Engineer: A tyrosine on the first helix of acyl-coenzyme A thioesterase 13, from Spirurina, marks one edge of the site for a 78-residue helical minibinder.

The target sequence is MANRYFQSVVKVLKSLDKFSGFVQSCRVISATKGTVEIEFDVTNEHVNSSEHLHEGCIASLIDMVTSVAISAYKTNVSIDLFISYPNCAKLGDTVIVTGKVCYSNNKLAYTRAEVRRKKDNLLIAYGQHTKVFPKNPN

The starting binder is SFRALVREALNIMEEMIANPDELPSEESEEAYHMLFVALYMFKEQAPVEGPDPEVDRLFDEMEEALEELDGIFDEINN

Structure prediction before any mutation:
Amino acid sequence: MANRYFQSVVKVLKSLDKFSGFVQSCRVISATKGTVEIEFDVTNEHVNSSEHLHEGCIASLIDMVTSVAISAYKTNVSIDLFISYPNCAKLGDTVIVTGKVCYSNNKLAYTRAEVRRKKDNLLIAYGQHTKVFPKNPN
Amino acid sequence: SFRALVREALNIMEEMIANPDELPSEESEEAYHMLFVALYMFKEQAPVEGPDPEVDRLFDEMEEALEELDGIFDEINN
């Protein structure tokens, strides 16, 4: 039986589903310290003229999962973001987007992300994202 | 409203901080991470009506609460 905090979180998440847009295409599968996994549905809003998931949208997904994986709780600034796009996802696909902290300390975090097609685990994209934590960022 | 959801989420996290003896380890740890991730995704990807400084402030508070909870669970988990 889920505890009361988990039940409260589910209630908030259901209330959030009422808001439209990009978030309704995303679902959190799991989240722990240093790791996050979401599902993302490719819709007409996300594709280029060839009906492939736009590289800009992939970059946004990678930025998001790496940001929440390392430092939802720390002020940070991106130094670099490298993305490779070995394959394409298409309109109607669902992709799994995973973010993971590979290394972090008080000054920086090195993270990685993958975007994989849910139905066959094909690697759509791979990203590396380095962030720094400024002291006293005010 | 989204502000109200963010404030409710912050209240949940603050209640967890205030009651460490009631924290089951694995489910509670995942719960507040999922909450933050879902709200963060919405904030980053919702249609822009313009900046909302109150939502930004609430997210700063949630990030502080998240860091505090991570510390509590690090001690629980050793």

What kind of evidence ranks its variants?

Analyst: Every structure and outcome here is a computational prediction, and none comes from an assay.

Engineer: What happens with Leu39→Phe + Met41→Leu, in the binder's second helix?

Analyst: The pair is predicted to improve binding greatly. The starting binder has no reliable placement on the target, whereas this one sets Leu41 against target Leu16, Val23 and Met64. A branched hydrocarbon, less flexible than methionine, plausibly suits that greasy patch. Binder Phe39 finds no lasting partner, but the substitutions arrive together, so neither gets sole credit. Both carry forward in the best design so far.

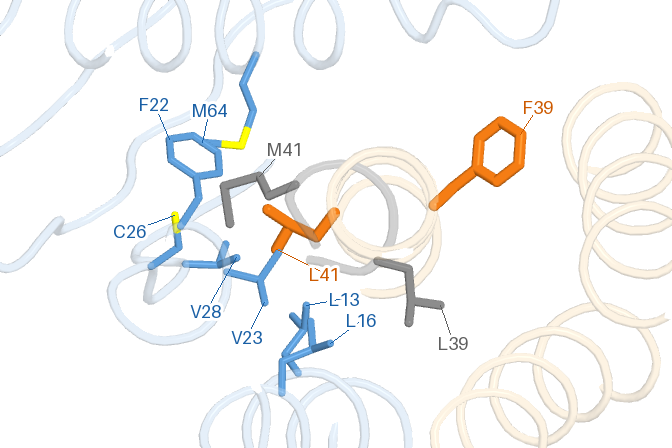
Leu39→Phe + Met41→Leu, with old side chains gray, new ones orange, and target residues including Leu16, Val23 and Met64 blue. Only one of the repeated predictions is pictured each time, with dashes for its possible hydrogen bonds; the discussion ignores those that don't recur across predictions.

Engineer: And His33→Tyr, earlier in that helix?

Analyst: It is a large predicted loss. Histidine rests against target Ala31, Thr32 and Lys33 and hydrogen-bonds to the Lys33 backbone. Tyrosine keeps those neighbours without the bond, and contacts with target Tyr5, Val12 and Leu13 drop away elsewhere. The longer side chain probably cannot put its polar group in the same place.

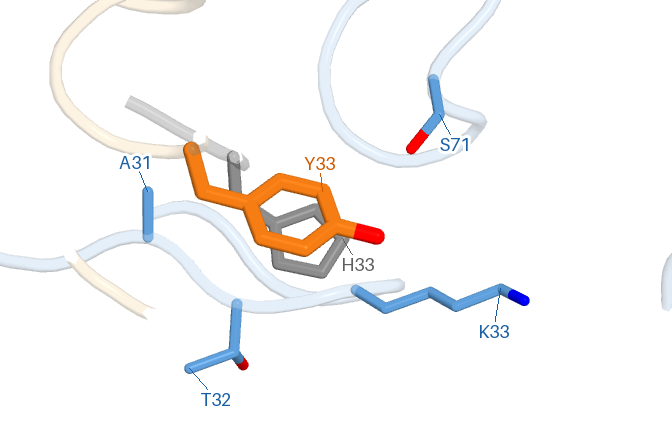
His33→Tyr beside target Ala31, Thr32 and Lys33.

Engineer: How does Gln45→Phe fare, toward the helix's far end?

Analyst: It comes out behind in the prediction. Glutamine lies against target Phe19 and Val23, while phenylalanine meets Ser20, Phe22 and Val23. Binder Glu49 also loses target Phe19, and binder Glu44 ends up near the like charge of target Asp63. Those costs may outweigh the new aromatic contact.

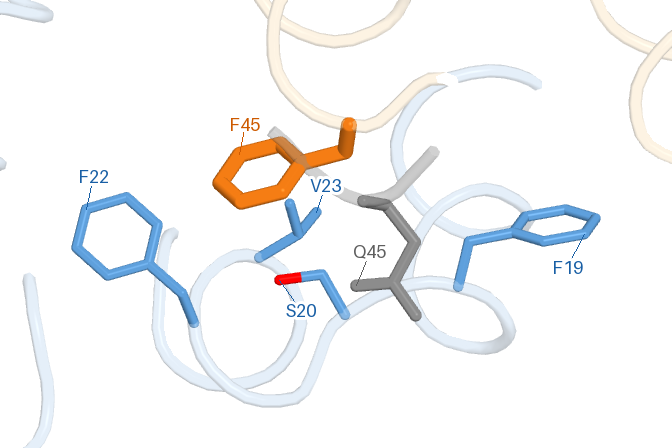
Gln45→Phe with target Phe19, Ser20, Phe22 and Val23.

Engineer: What about Leu66→Ile, in the third helix?

Analyst: That design is a much poorer predicted binder. Leucine only grazes target Tyr73, and isoleucine has no consistent contact, which hardly explains so large an effect. Farther away, binder His33 trades its backbone hydrogen bond from target Lys33 to Ala31, so the damage may be indirect, through altered helix packing.

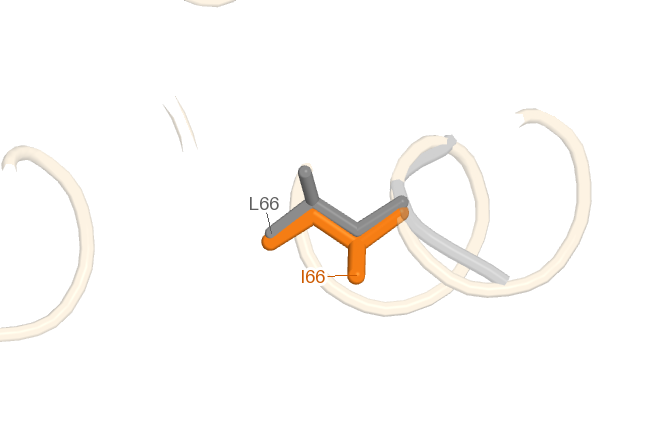
Leu66→Ile, with the old binder overlaid on the new pose and no target residue near enough to draw.

Engineer: Suppose the second helix takes Glu27→Asn + His33→Ser.

Analyst: Together they are predicted to impair binding severely. Beforehand, binder Glu27 touches target Asn3, and binder His33 bonds to the backbone of target Lys33. Afterward the binder cannot be placed with confidence, so there are no new contacts to read. Both side chains become shorter and may lose their reach, but the blame cannot be divided.

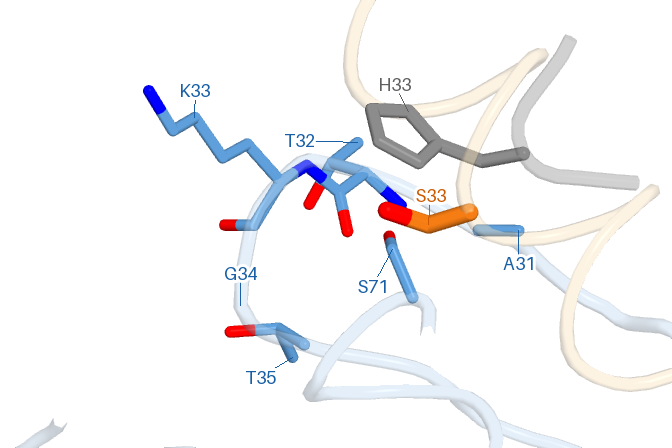
His33→Ser, with the variant superimposed on the earlier pose near target Ala31, Thr32 and Lys33.

Engineer: What does Gln45→Asn do?

Analyst: It falls far behind in the prediction. One methylene shorter, asparagine hydrogen-bonds to target Ser20 but gives up Phe19 and Val23, and binder Glu49 again leaves target Phe19. Both replacements at this position abandon that ring, which suggests that covering it matters more than adding a hydrogen bond.

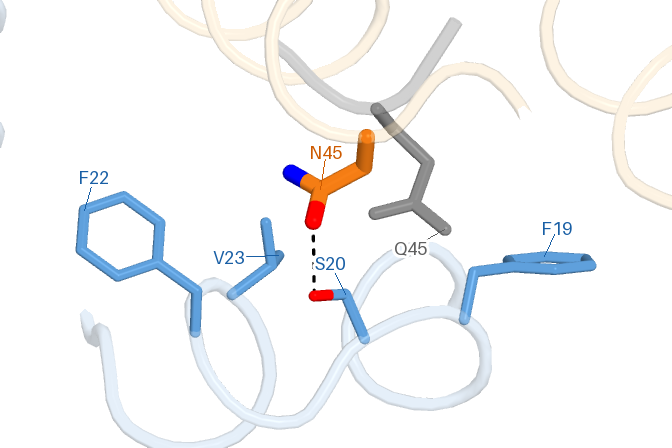
Gln45→Asn near target Phe19, Ser20 and Val23.

Engineer: And Glu30→Gln + His33→Tyr, a helical turn apart?

Analyst: The combination is a predicted loss. Binder Gln30 stays on target Phe6 as glutamate does, but binder Tyr33 retains only target Ala31 and lacks the backbone bond. The loss is smaller than with tyrosine alone, for reasons the contacts leave unclear.

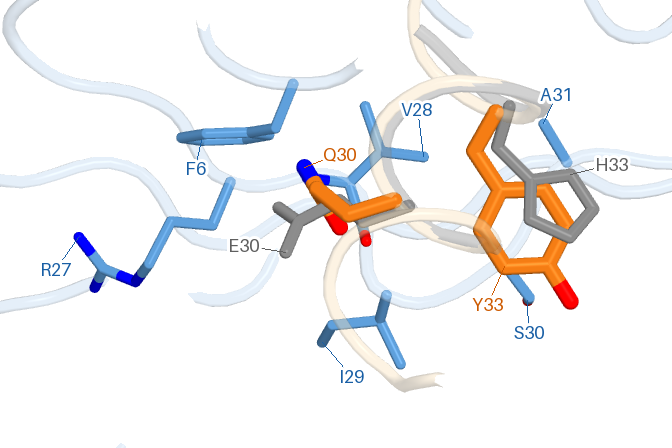
Glu30→Gln + His33→Tyr, with the old binder overlaid on the new pose by target Phe6, Val28 and Ala31.

Engineer: How about Glu30→Gln by itself?

Analyst: It too is predicted to impair binding. Removing the charge preserves the contact with target Phe6. Elsewhere, binder Gln45 loses target Val23, while binder Met34 and Phe36 pick up target Val9 and Val68, respectively. These mixed changes offer no clear cause.

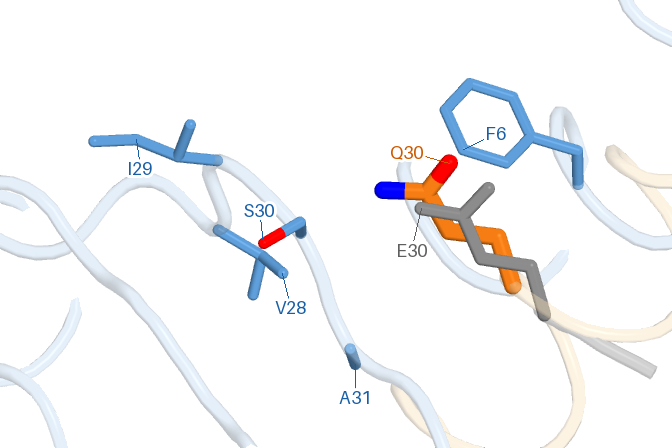
Glu30→Gln with target Phe6 and the stretch from Val28 to Ala31.

Engineer: In the first helix, what comes of Ala9→Gly?

Analyst: It is predicted to be very damaging. Alanine just brushes target Val12, and glycine holds no contact. Binder His33 also loses its bond to target Lys33, and binder Phe36 leaves target Tyr73. Glycine tends to destabilize helices, so a looser scaffold could explain those distant changes.

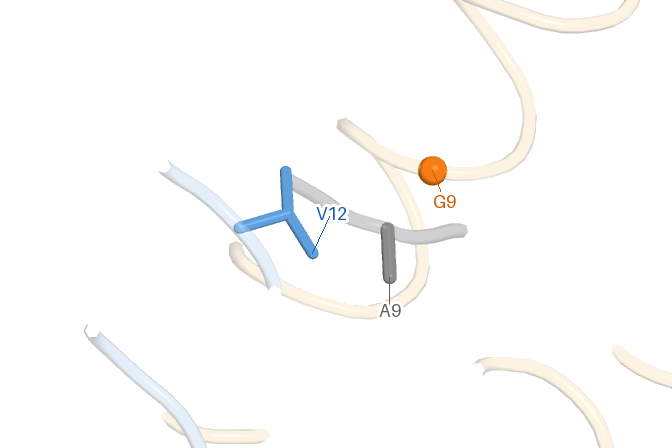
Ala9→Gly opposite target Val12.

Engineer: What about Ala31→Ile, in the binder's second helix?

Analyst: The predicted loss is large. Either side chain touches target Tyr5 and Phe6, but with isoleucine the binder shifts, separating its Phe2 from target Phe19, its Ile12 from target Val9 and its Glu22 from target Tyr5. The aromatic rings seem to leave room for little more than a methyl group.

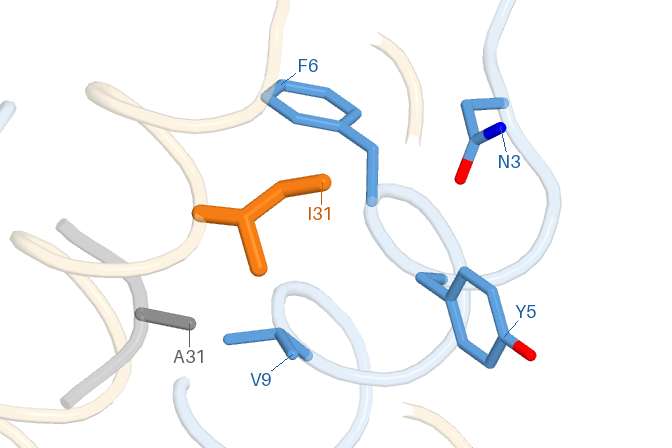
Ala31→Ile among target Asn3, Tyr5, Phe6 and Val9.

Engineer: And Glu15→Trp, in the first helix?

Analyst: This makes a far poorer predicted binder. Glutamate forms a salt bridge with target Arg4 and leans on Tyr5. Tryptophan keeps the tyrosine contact but cannot pair with the charge. The binder moves, and its Ser28 replaces its Glu22 in hydrogen-bonding to target Tyr5. Lost charge and added bulk may both contribute.

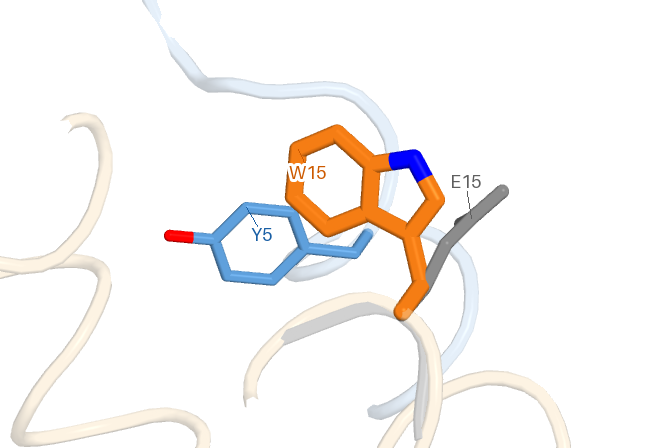
Glu15→Trp by target Tyr5, with the old binder superimposed on the new pose.

Engineer: Where does Phe36→Ala + Glu49→Met land, with both in the second helix?

Analyst: It comes out far behind in the prediction. Binder Phe36 lies against target Ser71 and Tyr73, which alanine does not reach, while methionine retains glutamate's contact with target Phe19. Binder Met34 and Val37 also lose target Val28. A gap left by the ring is a plausible cause, though neither substitution is isolated.

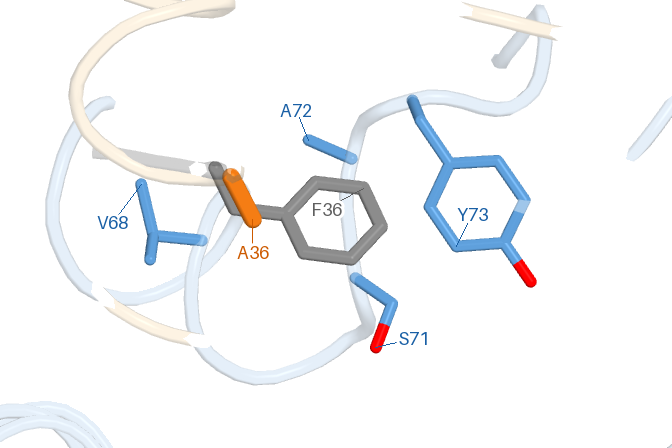
Phe36→Ala facing target Val68, Ser71 and Tyr73.

Engineer: What of Ile12→Tyr + Glu67→Phe, in the first and third helices?

Analyst: They are predicted to impair binding sharply. In the best design so far, binder Ile12 sits on target Ser8 and Val9, and binder Glu67 on target Tyr73. The variant has no dependable pose. Tyrosine might crowd the target's first helix, but either substitution could be responsible.

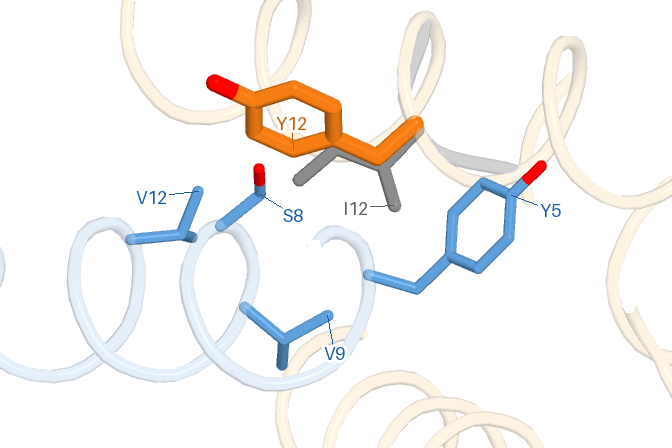
Ile12→Tyr, with the variant placed on the earlier pose beside target Tyr5, Ser8, Val9 and Val12.

Engineer: How does Phe36→Leu compare?

Analyst: It is a predicted gain. Leucine keeps the ring's contacts with target Ser71 and Tyr73. Meanwhile binder Glu27 gains target Ala2, binder Met34 gains target Val10, and binder Phe39 reaches target Tyr73. A smaller hydrophobic side chain that still spans the gap may let the helix settle better. The Glu27 and Phe39 contacts also appear in the design with alanine here, so they cannot be the whole explanation. Leu36 is carried into the best design so far.

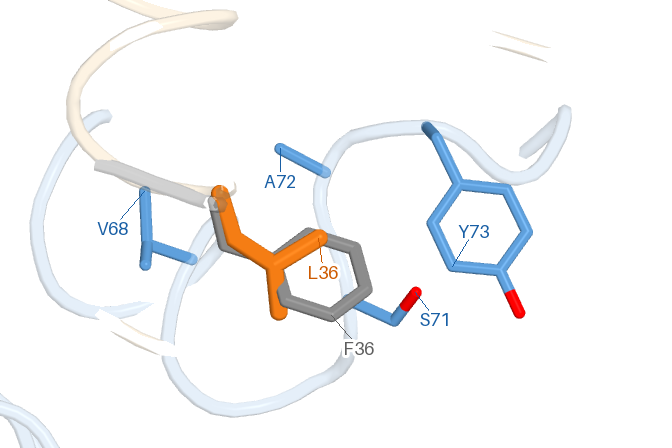
Phe36→Leu facing target Val68, Ser71 and Tyr73.

Engineer: On that background, what about Ile12→Val + Ala31→Tyr?

Analyst: The pair is predicted to be highly damaging. Valine keeps target Ser8 but loses Val9, while tyrosine adds target Asn3 and Val9 to alanine's Tyr5 and Phe6. Binder Glu27 loses its hydrogen bond to the backbone of target Asn3. As with isoleucine, bulk at binder position 31 may disturb its surroundings, although valine could share the blame.

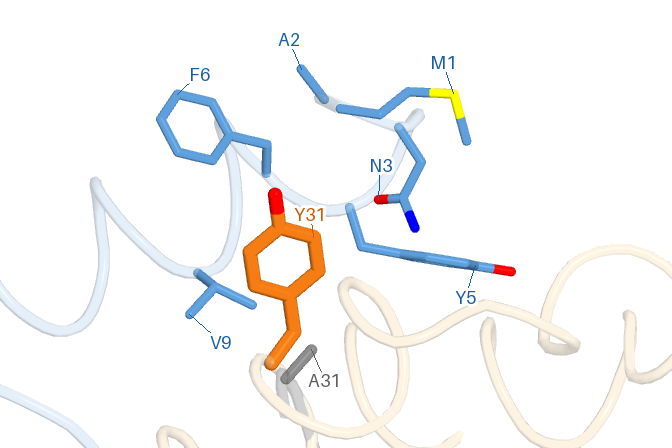
Ala31→Tyr among target Asn3, Tyr5, Phe6 and Val9.

Engineer: And Glu30→Phe + Met34→Phe, in the second helix?

Analyst: They are predicted to be tolerated, leaving binding about unchanged. Binder Phe30 keeps target Phe6 and adds Thr32. Binder Phe34 keeps methionine's partners, target Phe6, Val10, Leu13 and Val28, and adds Val9, Ser30 and Ala31. This largely hydrophobic surface apparently accommodates rings, but the wider contact brings no predicted advantage, and the pair is not kept.

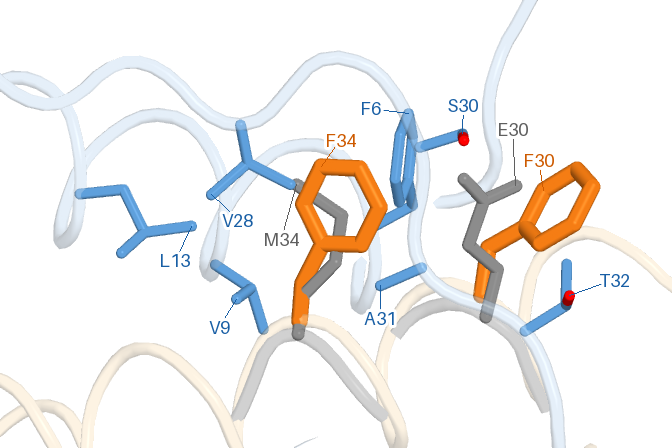
Glu30→Phe + Met34→Phe with target Phe6, Leu13, Val28 and Thr32.

Engineer: Which design is best overall?

Analyst: The one with Leu39→Phe + Met41→Leu + Phe36→Leu. It is a far better predicted binder than the start, with a confidently modelled interface.

Its sequence is SFRALVREALNIMEEMIANPDELPSEESEEAYHMLLVAFYLFKEQAPVEGPDPEVDRLFDEMEEALEELDGIFDEINN

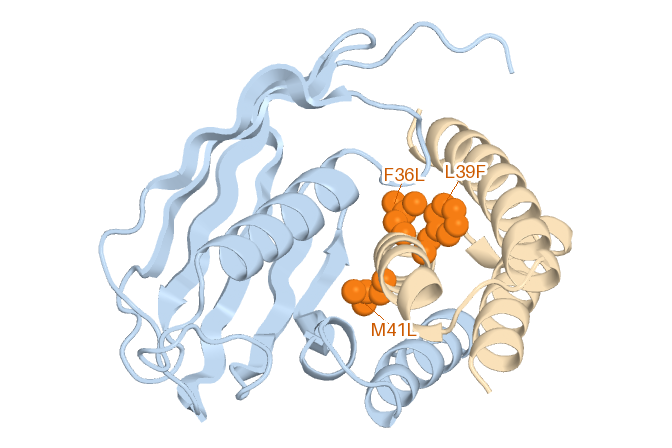
The whole final complex, with the target pale blue, the binder pale orange, and binder Leu36, Phe39 and Leu41 as orange spheres.

Engineer: What does this target want from a binder?

Analyst: The predictions favor a hydrophobic centre supplied by the binder's second helix. Its Leu41 sits among target Leu16, Phe22, Val23, Cys26 and Met64, and its Met34 covers the patch around target Phe6 and Leu13, where phenylalanine is tolerated alongside binder Phe30. Near target Tyr73, leucine is preferred to phenylalanine at binder position 36, with Phe39 and the third helix adding contact.

Around that centre they favor polar side chains of suitable reach: binder His33 for the backbone of target Lys33, binder Glu15 for target Arg4, and binder Gln45 across target Phe19 and Val23. Binder Glu22 and Tyr40 hydrogen-bond to target Tyr5 and Asp63, respectively, though no substitution tests them. Binder position 31 fares best as a small alanine against target Tyr5 and Phe6.

On the binder, the predictions argue against bulk at 31, glycine at 9, isoleucine at 66, glutamine at 30, and replacements that give up the backbone bond at 33, the salt bridge at 15 or the reach from 45 to target Phe19. They favor keeping the whole interface seated over adding contacts at any one position.